Side-chain edits to a minibinder against a MIP18 family-like domain-containing protein

Target sequence: MVTEEKIRAALKECYDPEIPVNIVDLGLIYDIRIDGDNVEVDMTLTAPGCPMHVPMSEDARQKIEAIDGVKSAKVNVVWDPPWSPERLSSDAKKALGFGA

Starting minibinder, 90 residues: GIEVYERLLERARNSFLTYMDTRDSRELLKVFREAAEAFKRDDYLPEYYRAKSAIDFAARNRDFFYGMRLIRIYAMIRRDLEERIEELRQ

Co-folded model of the target and the binder:
Amino acid sequence: MVTEEKIRAALKECYDPEIPVNIVDLGLIYDIRIDGDNVEVDMTLTAPGCPMHVPMSEDARQKIEAIDGVKSAKVNVVWDPPWSPERLSSDAKKALGFGA
Amino acid sequence: GIEVYERLLERARNSFLTYMDTRDSRELLKVFREAAEAFKRDDYLPEYYRAKSAIDFAARNRDFFYGMRLIRIYAMIRRDLEERIEELRQ
């Protein structure tokens, strides 16, 4: 059965090339919508014109589609609301050297 | 010596905390520029100018994306400074 937990686990395998924190812990995942076997995710990135957003969103899409029971995955790159540092998880802050 | 890198790392940490608490990124950008000069890396300077441009644009135009650029530059200099300090301690 496709669950949000399985989708988040798959997304935790995705990273920004320069940041040692997965995209879930960075707070980049804004919404996960499950309709049966079809999954849609809204995620944000650094900038609309950044060439890295295509590889990152495609990596996320592929990781979700690899989950047993997922028929299709769509990853939308969204820019509103703006990302802010309070979206960082406690694990992200620890990995960035705060809270040891 | 090692003390230069240790001071830069401490400033990087404090400046990112300041950004998280107050949204003031000025010291973090200074530290990143100093790290770029210290490491002489081709990939630092473009990231500095992209981050600075995004912050300047946000001040005038509500650019929504500069925070992720700040995390990226912080992560870059932290990684490189920690590696250099560890090399020098051996």

The site on this MIP18 family-like domain-containing protein is mostly loops. The binder's helix 4 lies across target I19, W83 and L96, near acidic D16 and E18, while its helix 1 meets target P85 and F98. Every structure and binding effect here is a computed prediction, not a measurement.

Each variant is made from, and compared with, the best design so far, called the template. Residues belong to the binder unless marked as the target's.

Q: In helix 4, G67 grazes target W83 and I71 rests against target I19 and W83. Is the interaction likely to be reinforced by G67P+I71L?

A: Yes, likely greatly reinforced, and this becomes the template. P67 sits against target W83 and P85, while L71 keeps the old partners and adds target L96. Both may fill the nonpolar surface better, though their contributions cannot be separated.

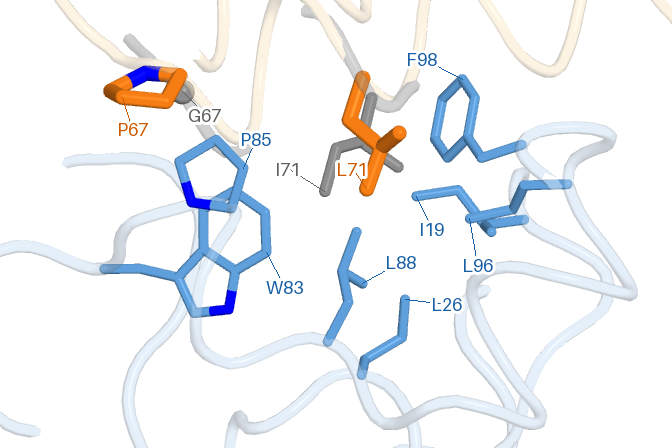
G67P+I71L, with old side chains gray, new ones orange and target residues, including I19, W83, P85 and L96, blue. These views use one predicted model apiece and draw its polar contacts as dashes; the description keeps to bonds found in a majority of the models.

Q: L17 and Y74 both touch target F98, and Y74 also lies against target L96 and hydrogen-bonds to its backbone. Does L17Q+Y74A improve predicted binding?

A: No, it makes it worse. Q17 only brushes target F98, and A74 keeps that contact but loses target L96. A polar group and a much smaller one probably leave this hydrophobic patch poorly covered.

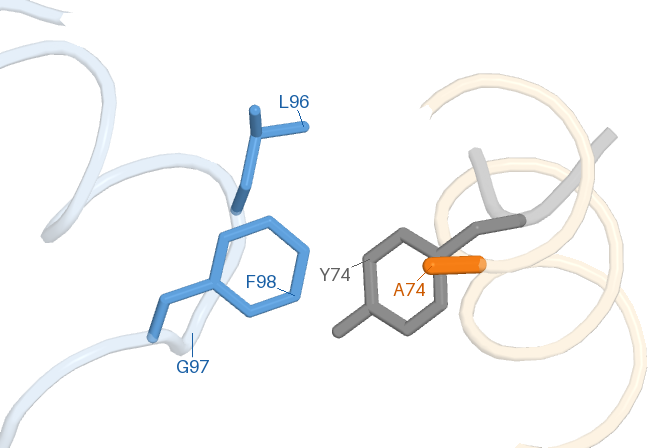
Y74A beside target L96, G97 and F98.

Q: M20 and R23 touch target P85, R23 forms a salt bridge with target E86, and Y74 bonds to the target L96 backbone. Does M20L+R23Y+Y74F show enhanced predicted affinity over the template?

A: No, diminished. Packing survives at all three positions, but Y23 trades the salt bridge for a hydrogen bond, and F74 has no hydroxyl to offer the backbone. Either polar loss could be responsible.

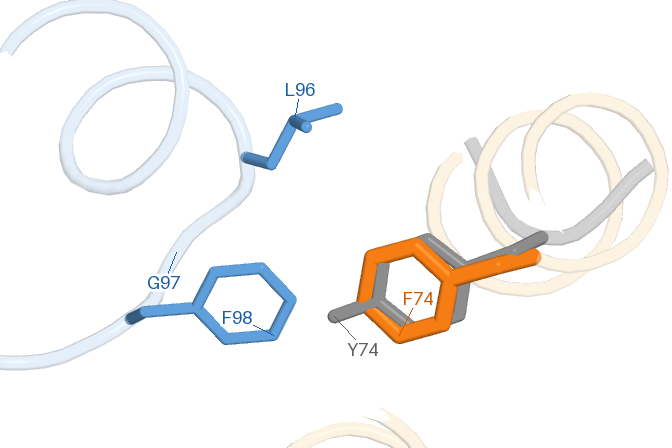
Y74F beside target L96, G97 and F98.

Q: F64, in the loop before helix 4, has no stable target contact in the template. Is F64K expected to make a weaker binder?

A: No, a stronger one, and the edit is carried forward. K64 forms a salt bridge with target D80 and lies against target P82. Lysine plausibly suits both, offering a charged tip to the acid and a hydrocarbon stem to the proline.

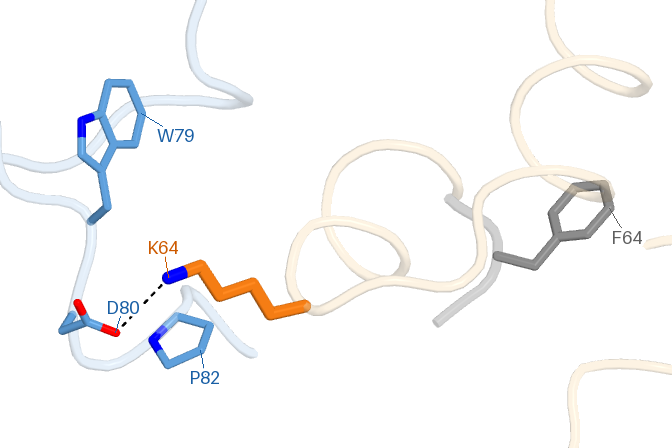
F64K near target W79, D80 and P82, with the old binder overlaid on the new pose.

Q: L17 meets target F98, F65 covers target A47, P48 and W79, and Y74 holds target L96 and F98. Is the interaction likely to be reinforced by L17Y+F65Y+Y74L?

A: No, likely severely undermined. The binder cannot be placed reliably, so there are no new contacts to explain why. Leucine's inability to make the Y74 hydrogen bond may contribute.

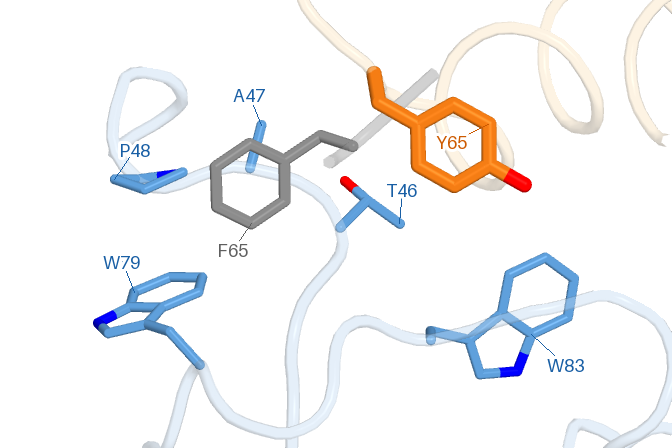
F65Y near target A47, P48 and W79.

Q: R69 grazes target A47, R72 pairs with target D16 and E18, and R78 hydrogen-bonds to the backbone of target A95 and L96. Does R69I+R72Q+R78W improve modelled binding?

A: No, it worsens it. I69 finds no lasting partner. Q72 loses the salt bridges but stays against target I19 and T46, hydrogen-bonding to the latter. W78 rests on target G97 without the backbone bonds, a plausible cost since arginine is well suited to exposed carbonyls.

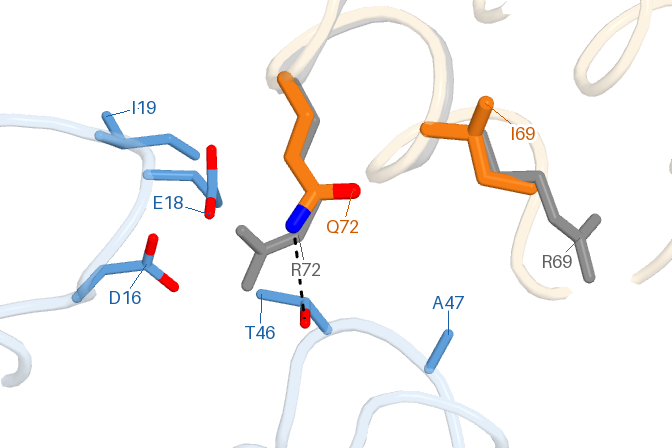
R69I+R72Q near target D16, E18, I19, T46 and A47.

Q: M20 spans target P85 and F98, R23 engages target P85 and E86, and R69 skims target A47. Does M20V+R23I+R69M show enhanced computed affinity?

A: No, greatly diminished. V20 reaches only target P85, and neither I23 nor M69 holds a contact. The shorter, branched residues at 20 and 23 probably lack reach, and isoleucine cannot replace the salt bridge.

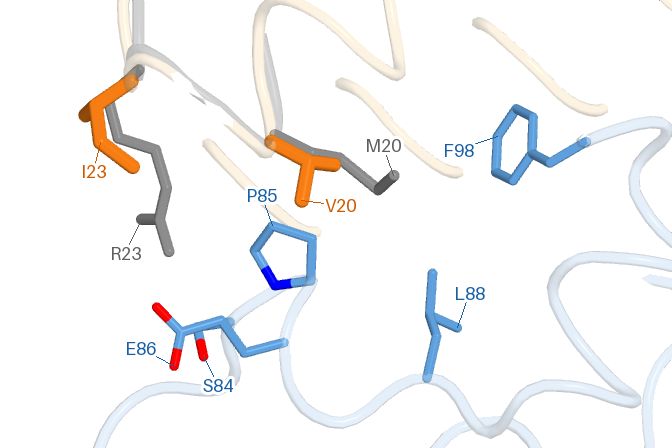
M20V+R23I near target P85, E86 and F98.

Q: R69 only just reaches target A47, whereas R78 bonds to the backbone of target A95 and L96. Is R69G+R78F predicted to make a weaker binder?

A: Yes, much weaker. F78 touches target G97 but cannot donate those bonds, and G69 grazes target T46. K64 and F65 also lose packing, so glycine may be loosening the start of helix 4.

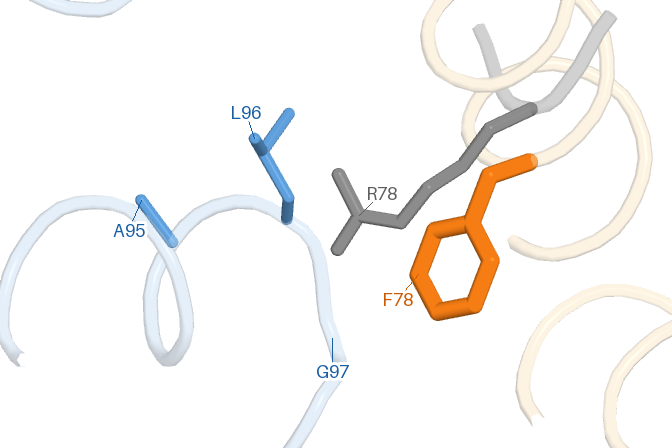
R78F beside target A95, L96 and G97.

Q: L17 touches target F98, K64 engages target D80 and P82, and L71 sits against target I19 and W83. Is the interaction likely to be reinforced by L17G+K64R+L71V?

A: No, likely badly undermined. R64 preserves lysine's contacts, but G17 loses target F98 and V71 loses target I19. Shrinking the two leucines seems the likelier cause.

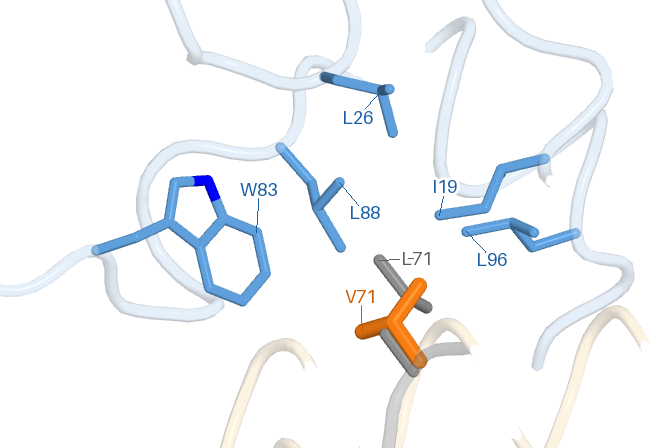
L71V among target I19, L26, W83, L88 and L96.

Q: R72 pairs with target D16 and E18, and both it and A75 touch target I19. Does R72T+A75K improve predicted binding?

A: No, it makes it far worse, and no dependable bound arrangement emerges. Threonine may be too short at 72, or lysine may crowd target I19 where alanine fits, but no contacts are available to settle it.

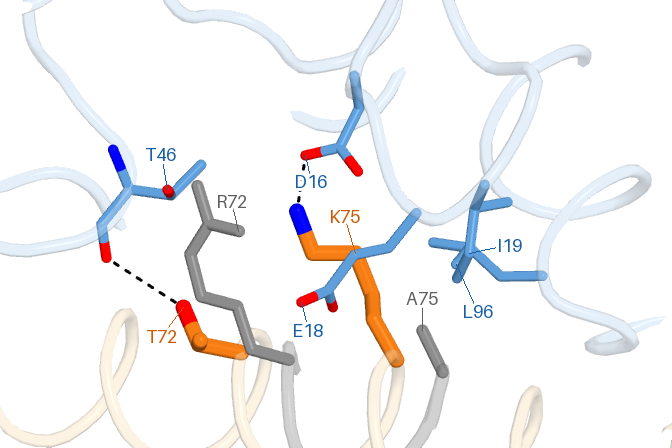
R72T+A75K near target D16, E18 and I19.

Q: R13 lies against target G97 and F98, while R72 combines its salt bridges with packing against target I19 and T46. Does R13N+R72Q show enhanced predicted affinity?

A: No, comparable, so the template stays. N13 hydrogen-bonds to the target G97 backbone, and Q72 keeps the packing without the salt bridges. Those bridges may be dispensable, unless N13 compensates. This also hints that R72Q is not the main cost in R69I+R72Q+R78W.

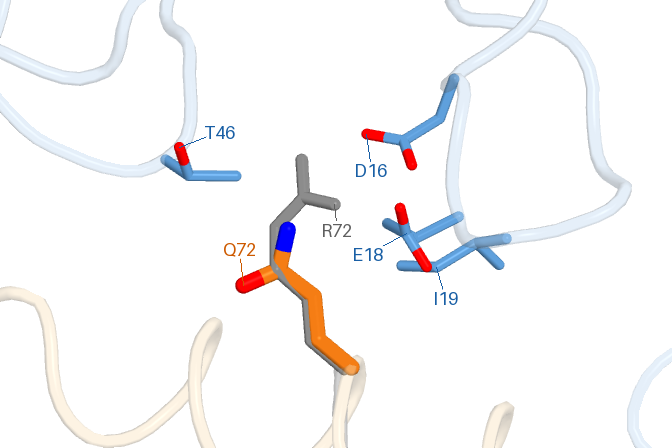
R72Q near target D16, E18, I19 and T46.

Q: R13 meets target G97 and F98, L71 meets target I19 and W83, and R78 bonds to target A95 and L96. Is R13N+L71V+R78D expected to weaken binding?

A: Yes, greatly, and the modelled complex is too uncertain to read. Aspartate cannot donate hydrogen bonds to backbone carbonyls, and valine may leave a gap at 71, but both explanations are inferences.

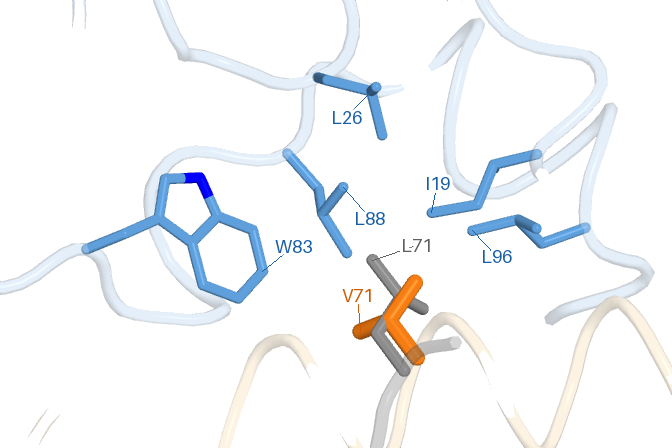
L71V near target I19, W83 and L96.

Q: F16 touches target F98, F57 in helix 3 has no regular target partner, and F65 covers target A47, P48 and W79. Is the interaction likely to be reinforced by F16M+F57Y+F65H?

A: Yes, likely reinforced, and all three edits join the template. M16 keeps target F98, Y57 still lacks a partner, and H65 keeps target P48 and W79 but not A47. P67 regains contact with target P85, which may reflect better seating, though the contacts do not clearly explain the gain or credit any one edit.

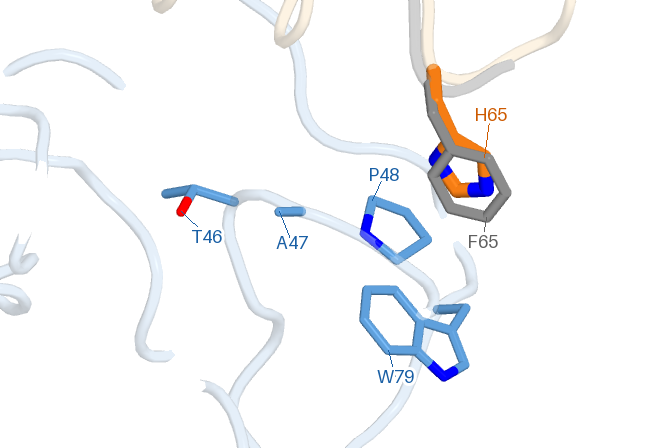
F65H near target T46, A47, P48 and W79.

Q: L17 and M20 share target F98, and M20 also touches target P85. Does L17V+M20Y improve computed binding?

A: No, it makes it much worse. V17 scarcely reaches target F98. Y20 keeps both partners, but R23 loses target P85 and E86 while Y66 comes against target W83, S84 and P85. The bulky ring may shift the binder, compounding the loss at 17.

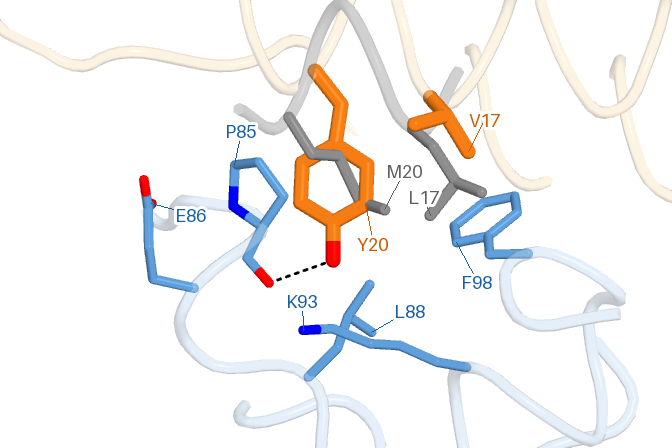
L17V+M20Y near target P85, E86 and F98.

Q: M20 spans target P85 and F98, while R72 pairs with target E18 and touches target I19 and T46. Does M20S+R72I show enhanced modelled affinity?

A: No, sharply diminished. S20 merely brushes target P85, and I72 retains only target I19. Both replacements probably lack the length to span their patches.

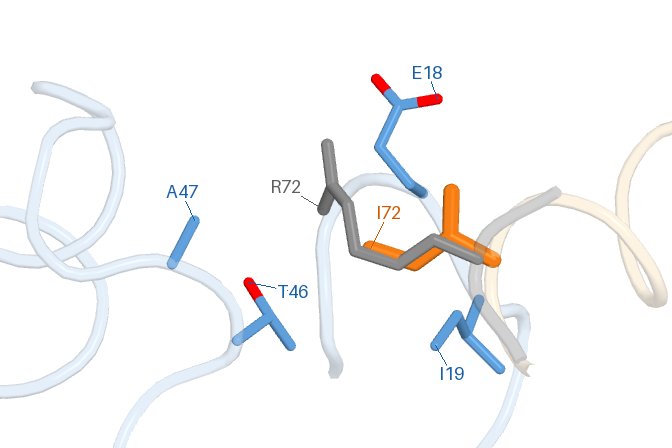
R72I near target E18, I19 and T46.

Q: L17 rests on target F98, H65 on target P48 and W79, and L71 on target I19 and W83. Is L17Y+H65N+L71Y predicted to make a weaker binder?

A: Yes, far weaker, with no trustworthy placement to show why. Tyrosine may be too large for either leucine's space, and asparagine removes the ring at 65.

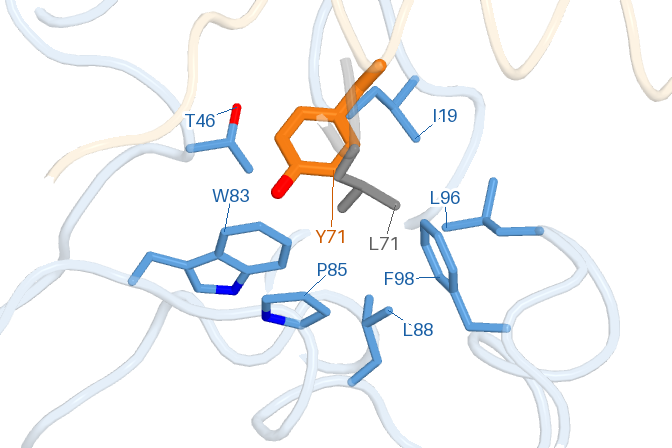
L71Y among target I19, W83, L88, L96 and F98.

The best design overall carries F16M+F57Y+F64K+F65H+G67P+I71L and is predicted to bind far better than the start, with a confidently modelled interface.

Its sequence: GIEVYERLLERARNSMLTYMDTRDSRELLKVFREAAEAFKRDDYLPEYYRAKSAIDYAARNRDKHYPMRLLRIYAMIRRDLEERIEELRQ

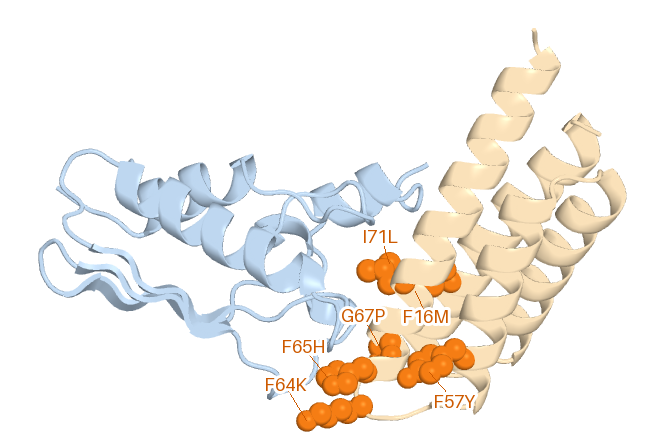
The final complex, with the target pale blue, the binder pale orange and side chains that differ from the start as orange spheres.

The predictions favor a closely fitted nonpolar face on helix 4, with P67, M68, L71 and a small A75 covering target I19 and W83. On helix 1 they favor leucine at 17 and a long, flexible methionine at 20 against target F98, with M20 also reaching target P85. Around this core they favor a positive charge at 64 for target D80, R23 for target E86, a ring at 65 for target P48 and W79, and hydrogen-bond donors Y74 and R78 for the target backbone at A95 and L96. Position 72 appears to accept glutamine, which preserves its packing.

The predictions disfavor shrinking 17, 20 or 71, putting tyrosine at those positions, removing the donors at 74 or 78, and placing short, branched residues at 72. Only F64K is tested alone, so the other preferences are inferred from combined edits and modelled contacts.